The target was the bacterial transcriptional regulatory protein AfsQ1.

Target sequence, whose residues carry no prefix: MSEKKILFVDDEVQILQMLEEAFKLYDYKVLTAESAESALEILAKESIMVMFLDLKLPGMSGIDLCRQIRKKNQIAVIHALTGYSNFFGLLECRSAGFDDFFIKPVGLKALFKAAESAFEKIERWKVFEYDLA

Starting antibody Fv, with heavy (H:) and light (L:) chains each numbered sequentially: VH: EVQLQESGPSLVKPSQTLSLTCSVTGDTDDADVWSWIRKFPGNKLEYMGYINDKGKTDYHPSLKSRISITRDTSKNQHYLQLSSVTTEDTATYYCANFFFVYWGEGTLVTVSA VL: DIVLTQSPATLSVTPGDSVSLSCRASQSVGKRFHWYQQKSHESPRLLIKYASMRESGIPSRFSGSGSGTDFTLSINSVETEDFGMYFCQQTTAGQSTFGGGTKLEIK

Predicted complex (target, then binder):
Amino acid sequence: MSEKKILFVDDEVQILQMLEEAFKLYDYKVLTAESAESALEILAKESIMVMFLDLKLPGMSGIDLCRQIRKKNQIAVIHALTGYSNFFGLLECRSAGFDDFFIKPVGLKALFKAAESAFEKIERWKVFEYDLA
Amino acid sequence: EVQLQESGPSLVKPSQTLSLTCSVTGDTDDADVWSWIRKFPGNKLEYMGYINDKGKTDYHPSLKSRISITRDTSKNQHYLQLSSVTTEDTATYYCANFFFVYWGEGTLVTVSA
Amino acid sequence: DIVLTQSPATLSVTPGDSVSLSCRASQSVGKRFHWYQQKSHESPRLLIKYASMRESGIPSRFSGSGSGTDFTLSINSVETEDFGMYFCQQTTAGQSTFGGGTKLEIK
């Protein structure tokens, strides 16, 4: 797998389209979902190791989504995107398995740096797994 | 706050290469991606292409045989070259950031014999 | 090649009037659609991004709506500084195109 895939989950289509346009400038393969349920459908079909999840989603929350993902994937880098009014528990986010969080509106440079760091972490983890084999 | 300024010759002869410089001052937390746009007589706007901070470019298909966008990160400048110009390339040329929030003042380039 | 058709070409109004400018895309662009103002001897100014998101510093009298192929820029109670050209833009698939413009002029 040489293609760098990123999943963005947010119920605001405008945000998803902006992020898709921005990240394609750097040759990422961008996948988007408007709900946690749609995200899970994508994850059943695609191997994605870097994700940005909005916490406030219709139906299943981003926290619940992260918990579901972590049942099958302990290695992926999963970042939270949160609005200021969504502050309700650093501990809950950490226990759900998020790696970090970003407060909306998010600076694109910060997201690009986070994505680069995430893929570097995945590469290091892949080397570690290789040694265990 | 970001400021962009175009510079270069205002008159170019047909068949020559049009060359412009965009100088960028200030910082943005947006993508480090810079675009060129031109406005023809009659108010028609045309997106020309972009360059990002990794040197990746993307050009409008109608121009890709004639256009080159390059950059010098140490000078915080990027450059437009358009070869084999004709009078139909007469336009006001703008540089802008990728999201078109920040635009230069524009520079009119006339192509005539 | 996605063609954007703006209408009307010219709109003559009195300050205080409310107006709507239309732009139609030749195929769906989702919400990858933006509105700009350009006054005489000035550079374009981004007003609305992604169909309905007002850019920072843009007065609340400007609003955008639409998705897919039909888009509208609305100006409630036009002010004297609002006269000028208005352009729409789509950014689908990395091949940005602009509409031909609507001139908003004083009646």

All structures and binding outcomes described here were computed, not measured.

The first candidate combined D to E at position H:29, D to Y at position H:53 and R to I at position L:32. Incorporating these mutations sharply reduced predicted affinity. Originally, H:D29 made backbone hydrogen bonds with L108 and K109, H:D53 hydrogen-bonded to Y26, and L:R32 formed a salt bridge with E20. Isoleucine cannot supply that charge, but the candidate had no reliable bound structure, so the cause stayed uncertain. The starting design remained the running best.

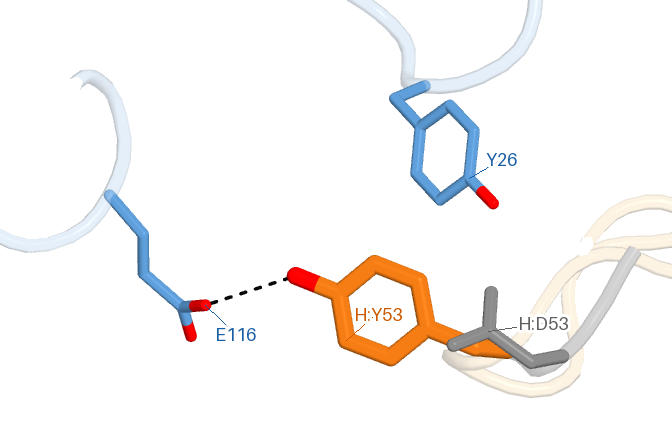
D to Y at position H:53 beside Y26 and E116, with the old side chain gray, the new one orange and target residues blue. Each close-up shows one of several predicted models, with close polar atoms joined by dashes; a bond that most other predictions lack is treated as absent in the text.

Next came Y to F at position H:50 and S to R at position L:52. Computationally, this binder performed comparably to the running best and did not replace it. H:F50 rested against L25 as the tyrosine had, suggesting that the hydroxyl mattered little there. L:R52 only grazed Q14, to which the serine had hydrogen-bonded, and new contacts with G107 and A22 may have offset that loss.

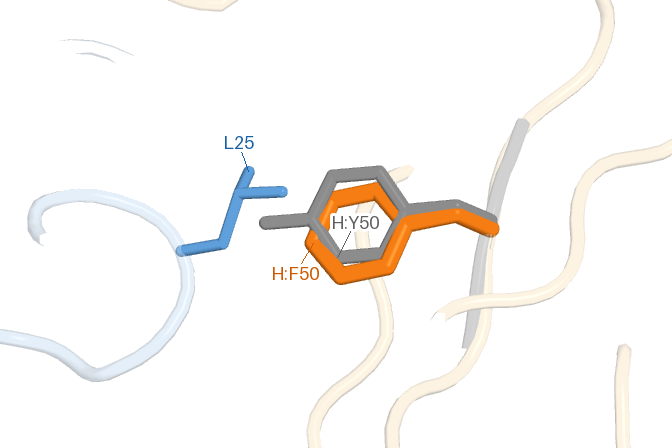
Y to F at position H:50, shown with L25.

As a variant of the running best, the candidate with N to K at position H:52 and Y to F at position L:50 was a far weaker predicted binder. H:N52 had hydrogen-bonded to the L25 backbone. L:Y50 had lain across Q14, Q17, M18 and E21, donating a hydrogen bond to E21 that phenylalanine cannot make. No dependable binding mode emerged, and either mutation could have been responsible.

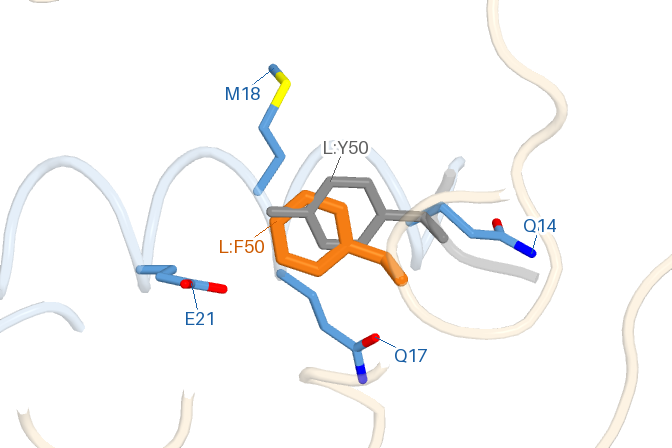
Y to F at position L:50, shown with Q14, Q17, M18 and E21.

Incorporating F to S at position H:99 and Y to N at position L:50 greatly lowered predicted affinity. H:F99, in CDR-H3, had packed against M18 and L108, whereas serine made no lasting contact. L:N50 reached only Q14 and lost the bond to E21. Replacing both rings with small polar groups probably left hydrophobic target surface uncovered.

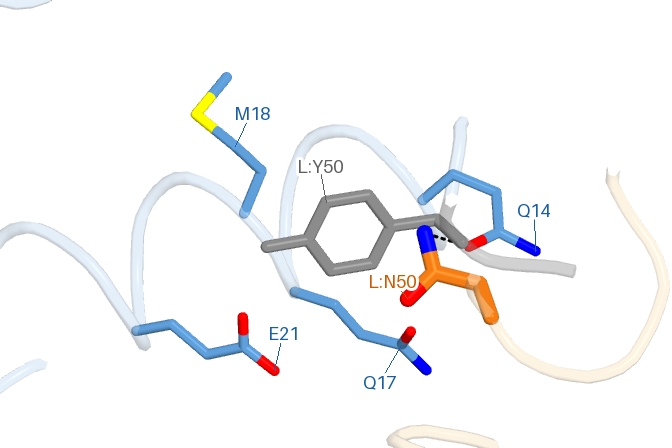
Y to N at position L:50, shown with Q14, Q17, M18 and E21.

In the model, the binder carrying K to R at position L:31 and T to S at position L:92 compared unfavorably with the running best. L:K31 had packed against V13 and Q14 and hydrogen-bonded to Q17 through the backbone. Arginine merely brushed Q14 and Q17, so conserving the charge did not conserve the fit. Position L:92 lost only a marginal contact with E21.

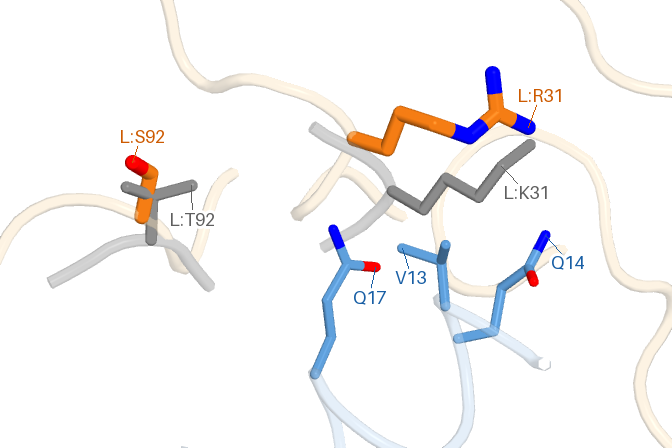
K to R at position L:31 and T to S at position L:92, shown with V13, Q14 and Q17.

The variant with F to Y at position H:98 and G to D at position L:30 was a stronger predicted binder. H:Y98 kept the ring's contact with L25 while adding packing and a hydrogen bond to E21. In CDR-L1, glycine had hardly reached Q17, but L:D30 packed against it and hydrogen-bonded to it. Each mutation supplied a partner for a polar target side chain, and either or both may have helped. This candidate became the running best.

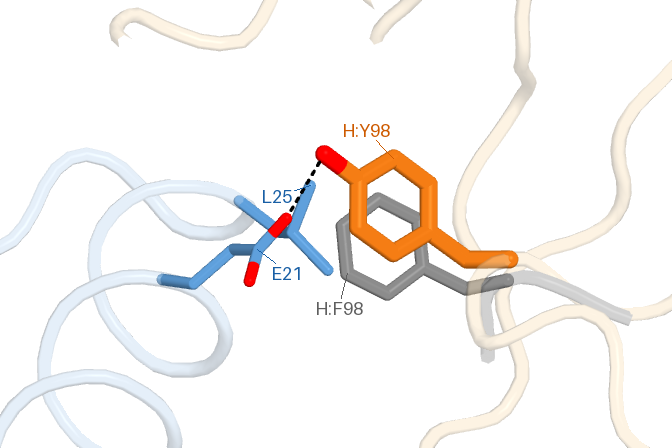
F to Y at position H:98, shown with E21 and L25.

Introducing D to N at position H:29, K to R at position H:56 and Y to D at position L:50 cut predicted affinity severely. H:K56 had bonded to the K24 and L25 backbone and formed a salt bridge with the target's D27, while H:D29 had held the backbone of L108 and K109. An aspartate at L:50 might repel E21, but no trustworthy complex was obtained to check this.

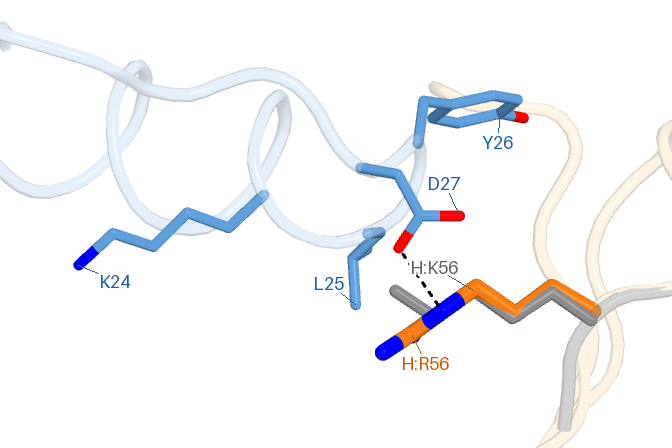
K to R at position H:56, shown with the target's K24, L25, Y26 and D27.

Computationally, the binder carrying T to I at position H:28, Y to T at position H:50 and D to N at position L:30 fell far below the running best. The original residues had contacted K109, L25 and Q17, respectively. Threonine may have been too small to replace the ring against L25, although the lack of a credible bound structure left this unresolved.

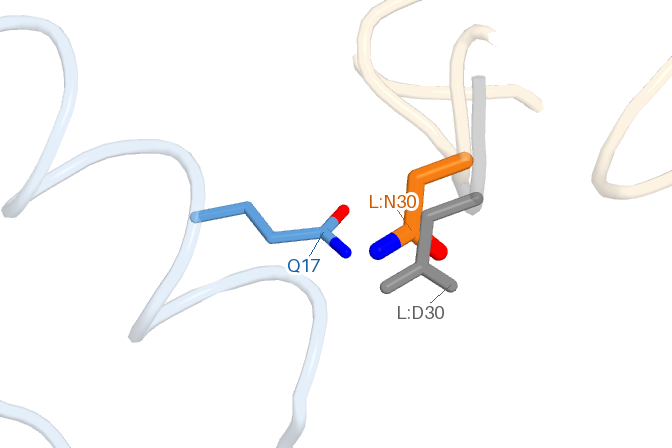
D to N at position L:30, shown with Q17.

The candidate with T to Y at position H:28, D to Y at position H:32 and N to R at position H:52 was a much weaker predicted binder. H:T28 and H:N52 had made hydrogen bonds to K109 and L25, while H:D32 only skirted Y26 and K109. All the replacements were larger, so crowding was plausible, but the model could not place the binder with confidence.

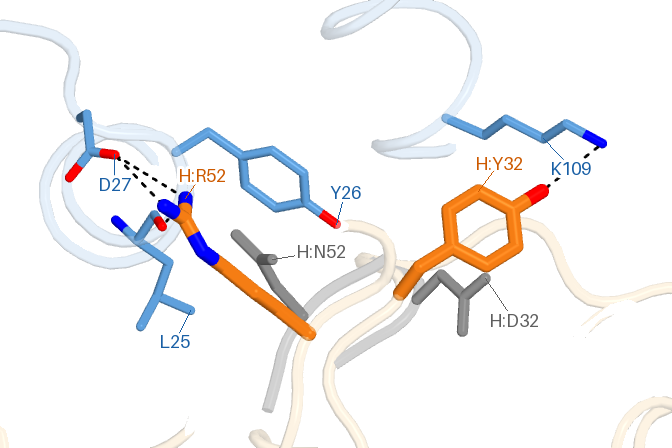
N to R at position H:52 and D to Y at position H:32, shown with the target's L25, Y26, D27 and K109.

Incorporating T to S at position H:28, K to L at position L:31 and T to S at position L:91 boosted predicted affinity. The serines preserved the hydrogen bonds to K109 and E21. L:L31 kept the backbone bond to Q17 and packed against V13 and Q17 instead of Q14, plausibly because leucine suits the nonpolar V13. Elsewhere, H:D32 gained a salt bridge with K109, and L:Y50 a backbone hydrogen bond to Q14. The gain could not be assigned to one mutation, and all three entered the new running best.

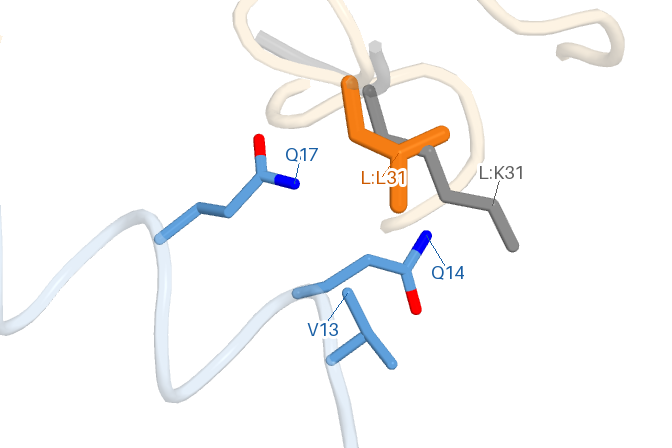
K to L at position L:31, shown with V13, Q14 and Q17.

The binder carrying D to F at position H:32, K to L at position H:54 and D to Q at position L:30 bound less favorably than the running best in the model. H:F32 packed against Y26, L108, K109 and F112, but gave up the K109 salt bridge, and neighboring H:A31 lost F112. H:L54 retained Y26 without the salt bridge to E116, and L:Q30 kept only its hydrogen bond to Q17. The added hydrophobic contact apparently did not repay these losses.

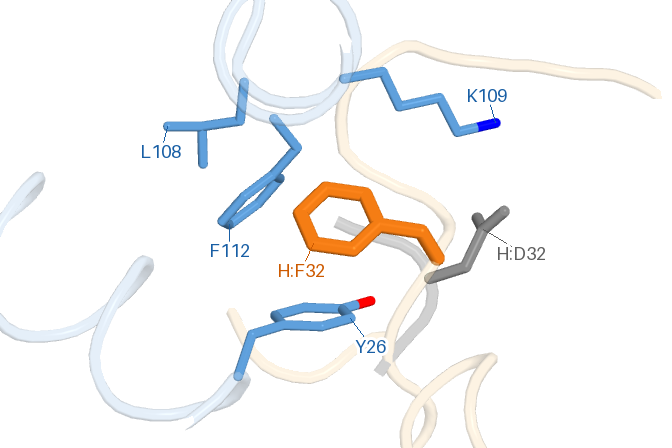
D to F at position H:32, shown with Y26, L108, K109 and F112.

As a variant of the running best, the candidate with Y to F at position H:98 and Y to I at position L:50 was a far poorer predicted binder. Both new side chains still packed well, H:F98 against E21, A22 and L25, and L:I50 against Q14, Q17 and M18. Neither could hydrogen-bond to E21, however, and bonds to K24 and Q17 also disappeared elsewhere. Burying a carboxylate while removing its donors was a likely cost.

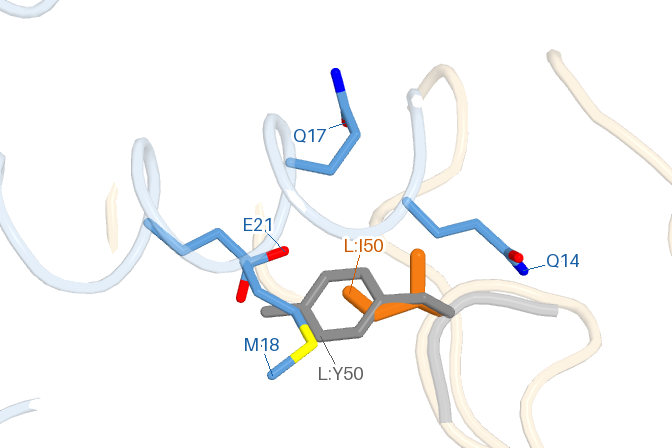
Y to I at position L:50, shown with Q14, Q17, M18 and E21.

Incorporating S to A at position H:28, K to Y at position H:56 and D to E at position L:30 reduced predicted affinity. H:A28 retained the backbone bond to K109, and L:E30 still hydrogen-bonded to Q17 but no longer packed against it. The largest change was at H:56, where tyrosine lay against Y26 and forfeited the lysine's bonds to K24, L25 and the target's D27. That loss was the likeliest explanation.

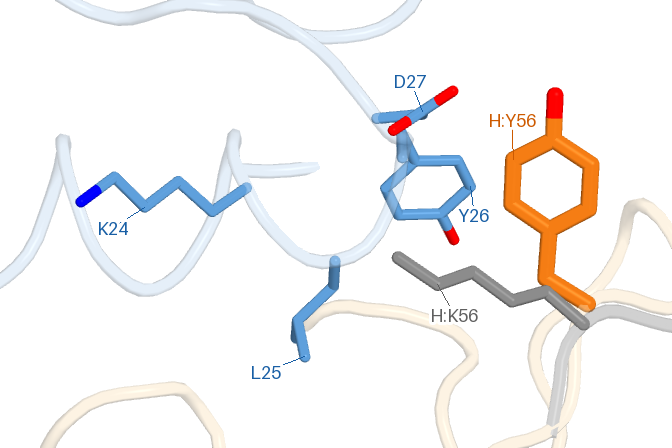
K to Y at position H:56, shown with the target's K24, L25, Y26 and D27.

Computationally, the binder carrying D to S at position H:30, D to P at position H:53 and D to S at position L:30 compared very unfavorably with the running best. H:S30 lost faint contacts with L108 and K109, and L:S30 kept its Q17 hydrogen bond without the packing. H:P53 touched Y26 but could not hydrogen-bond to it. H:N52 and H:K54 also stopped packing against Y26, suggesting that proline distorted CDR-H2, and H:S28 lost its bond to K109.

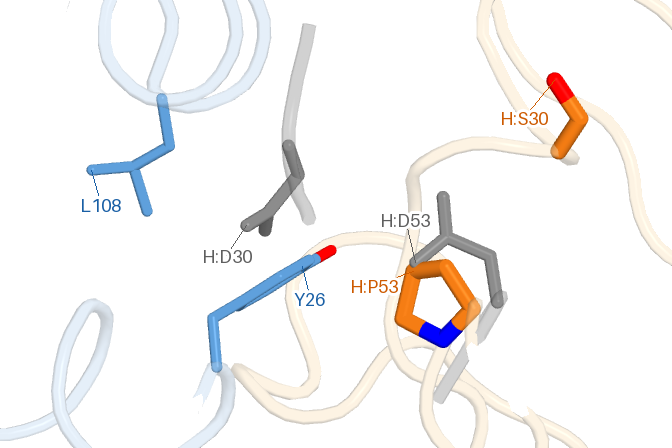
D to P at position H:53 and D to S at position H:30, shown with Y26 and L108.

The best design overall carried T to S at position H:28, F to Y at position H:98, G to D at position L:30, K to L at position L:31 and T to S at position L:91. It had a confidently modelled interface and was predicted to bind far better than the starting design.

Final sequence: VH: EVQLQESGPSLVKPSQTLSLTCSVTGDSDDADVWSWIRKFPGNKLEYMGYINDKGKTDYHPSLKSRISITRDTSKNQHYLQLSSVTTEDTATYYCANYFFVYWGEGTLVTVSA VL: DIVLTQSPATLSVTPGDSVSLSCRASQSVDLRFHWYQQKSHESPRLLIKYASMRESGIPSRFSGSGSGTDFTLSINSVETEDFGMYFCQQSTAGQSTFGGGTKLEIK

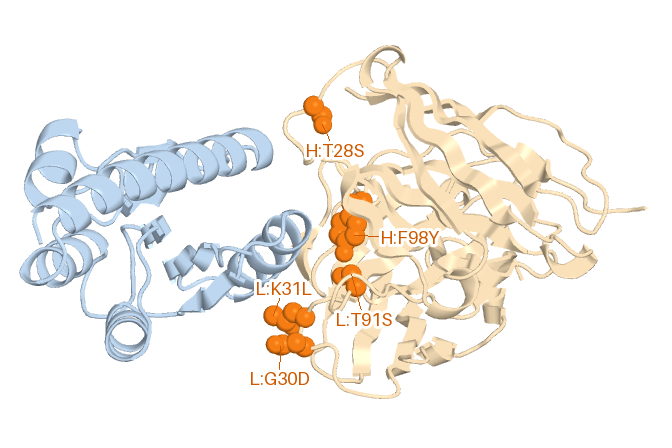
The final complex, with the target pale blue, the binder pale orange and side chains that differ from the start as orange spheres.

Along the target helix from V13 to Y26, the predictions favored close packing combined with hydrogen bonding. E21 was best served by hydroxyls from L:Y50, H:Y98 and L:S91, and Q17 by aspartate at L:30. Leucine at L:31 covered V13, and L:R32 paired with E20. Aromatic rings at H:50 and H:99 suited L25 and L108, respectively, with tyrosine or phenylalanine apparently acceptable at H:50.

Around Y26 and K109, the predictions favored polar and charged partners: H:N52 and H:D53 for hydrogen bonds, H:K54 for E116, H:K56 for the target's D27, and H:D27 and H:D32 for K109, supported by backbone bonds from H:S28 and H:D29. They disfavored candidates that replaced L:Y50, enlarged H:N52, put proline at H:53 or traded salt bridges for hydrophobic bulk. Because every mutation was tested alongside others, these preferences for individual positions remained inferences.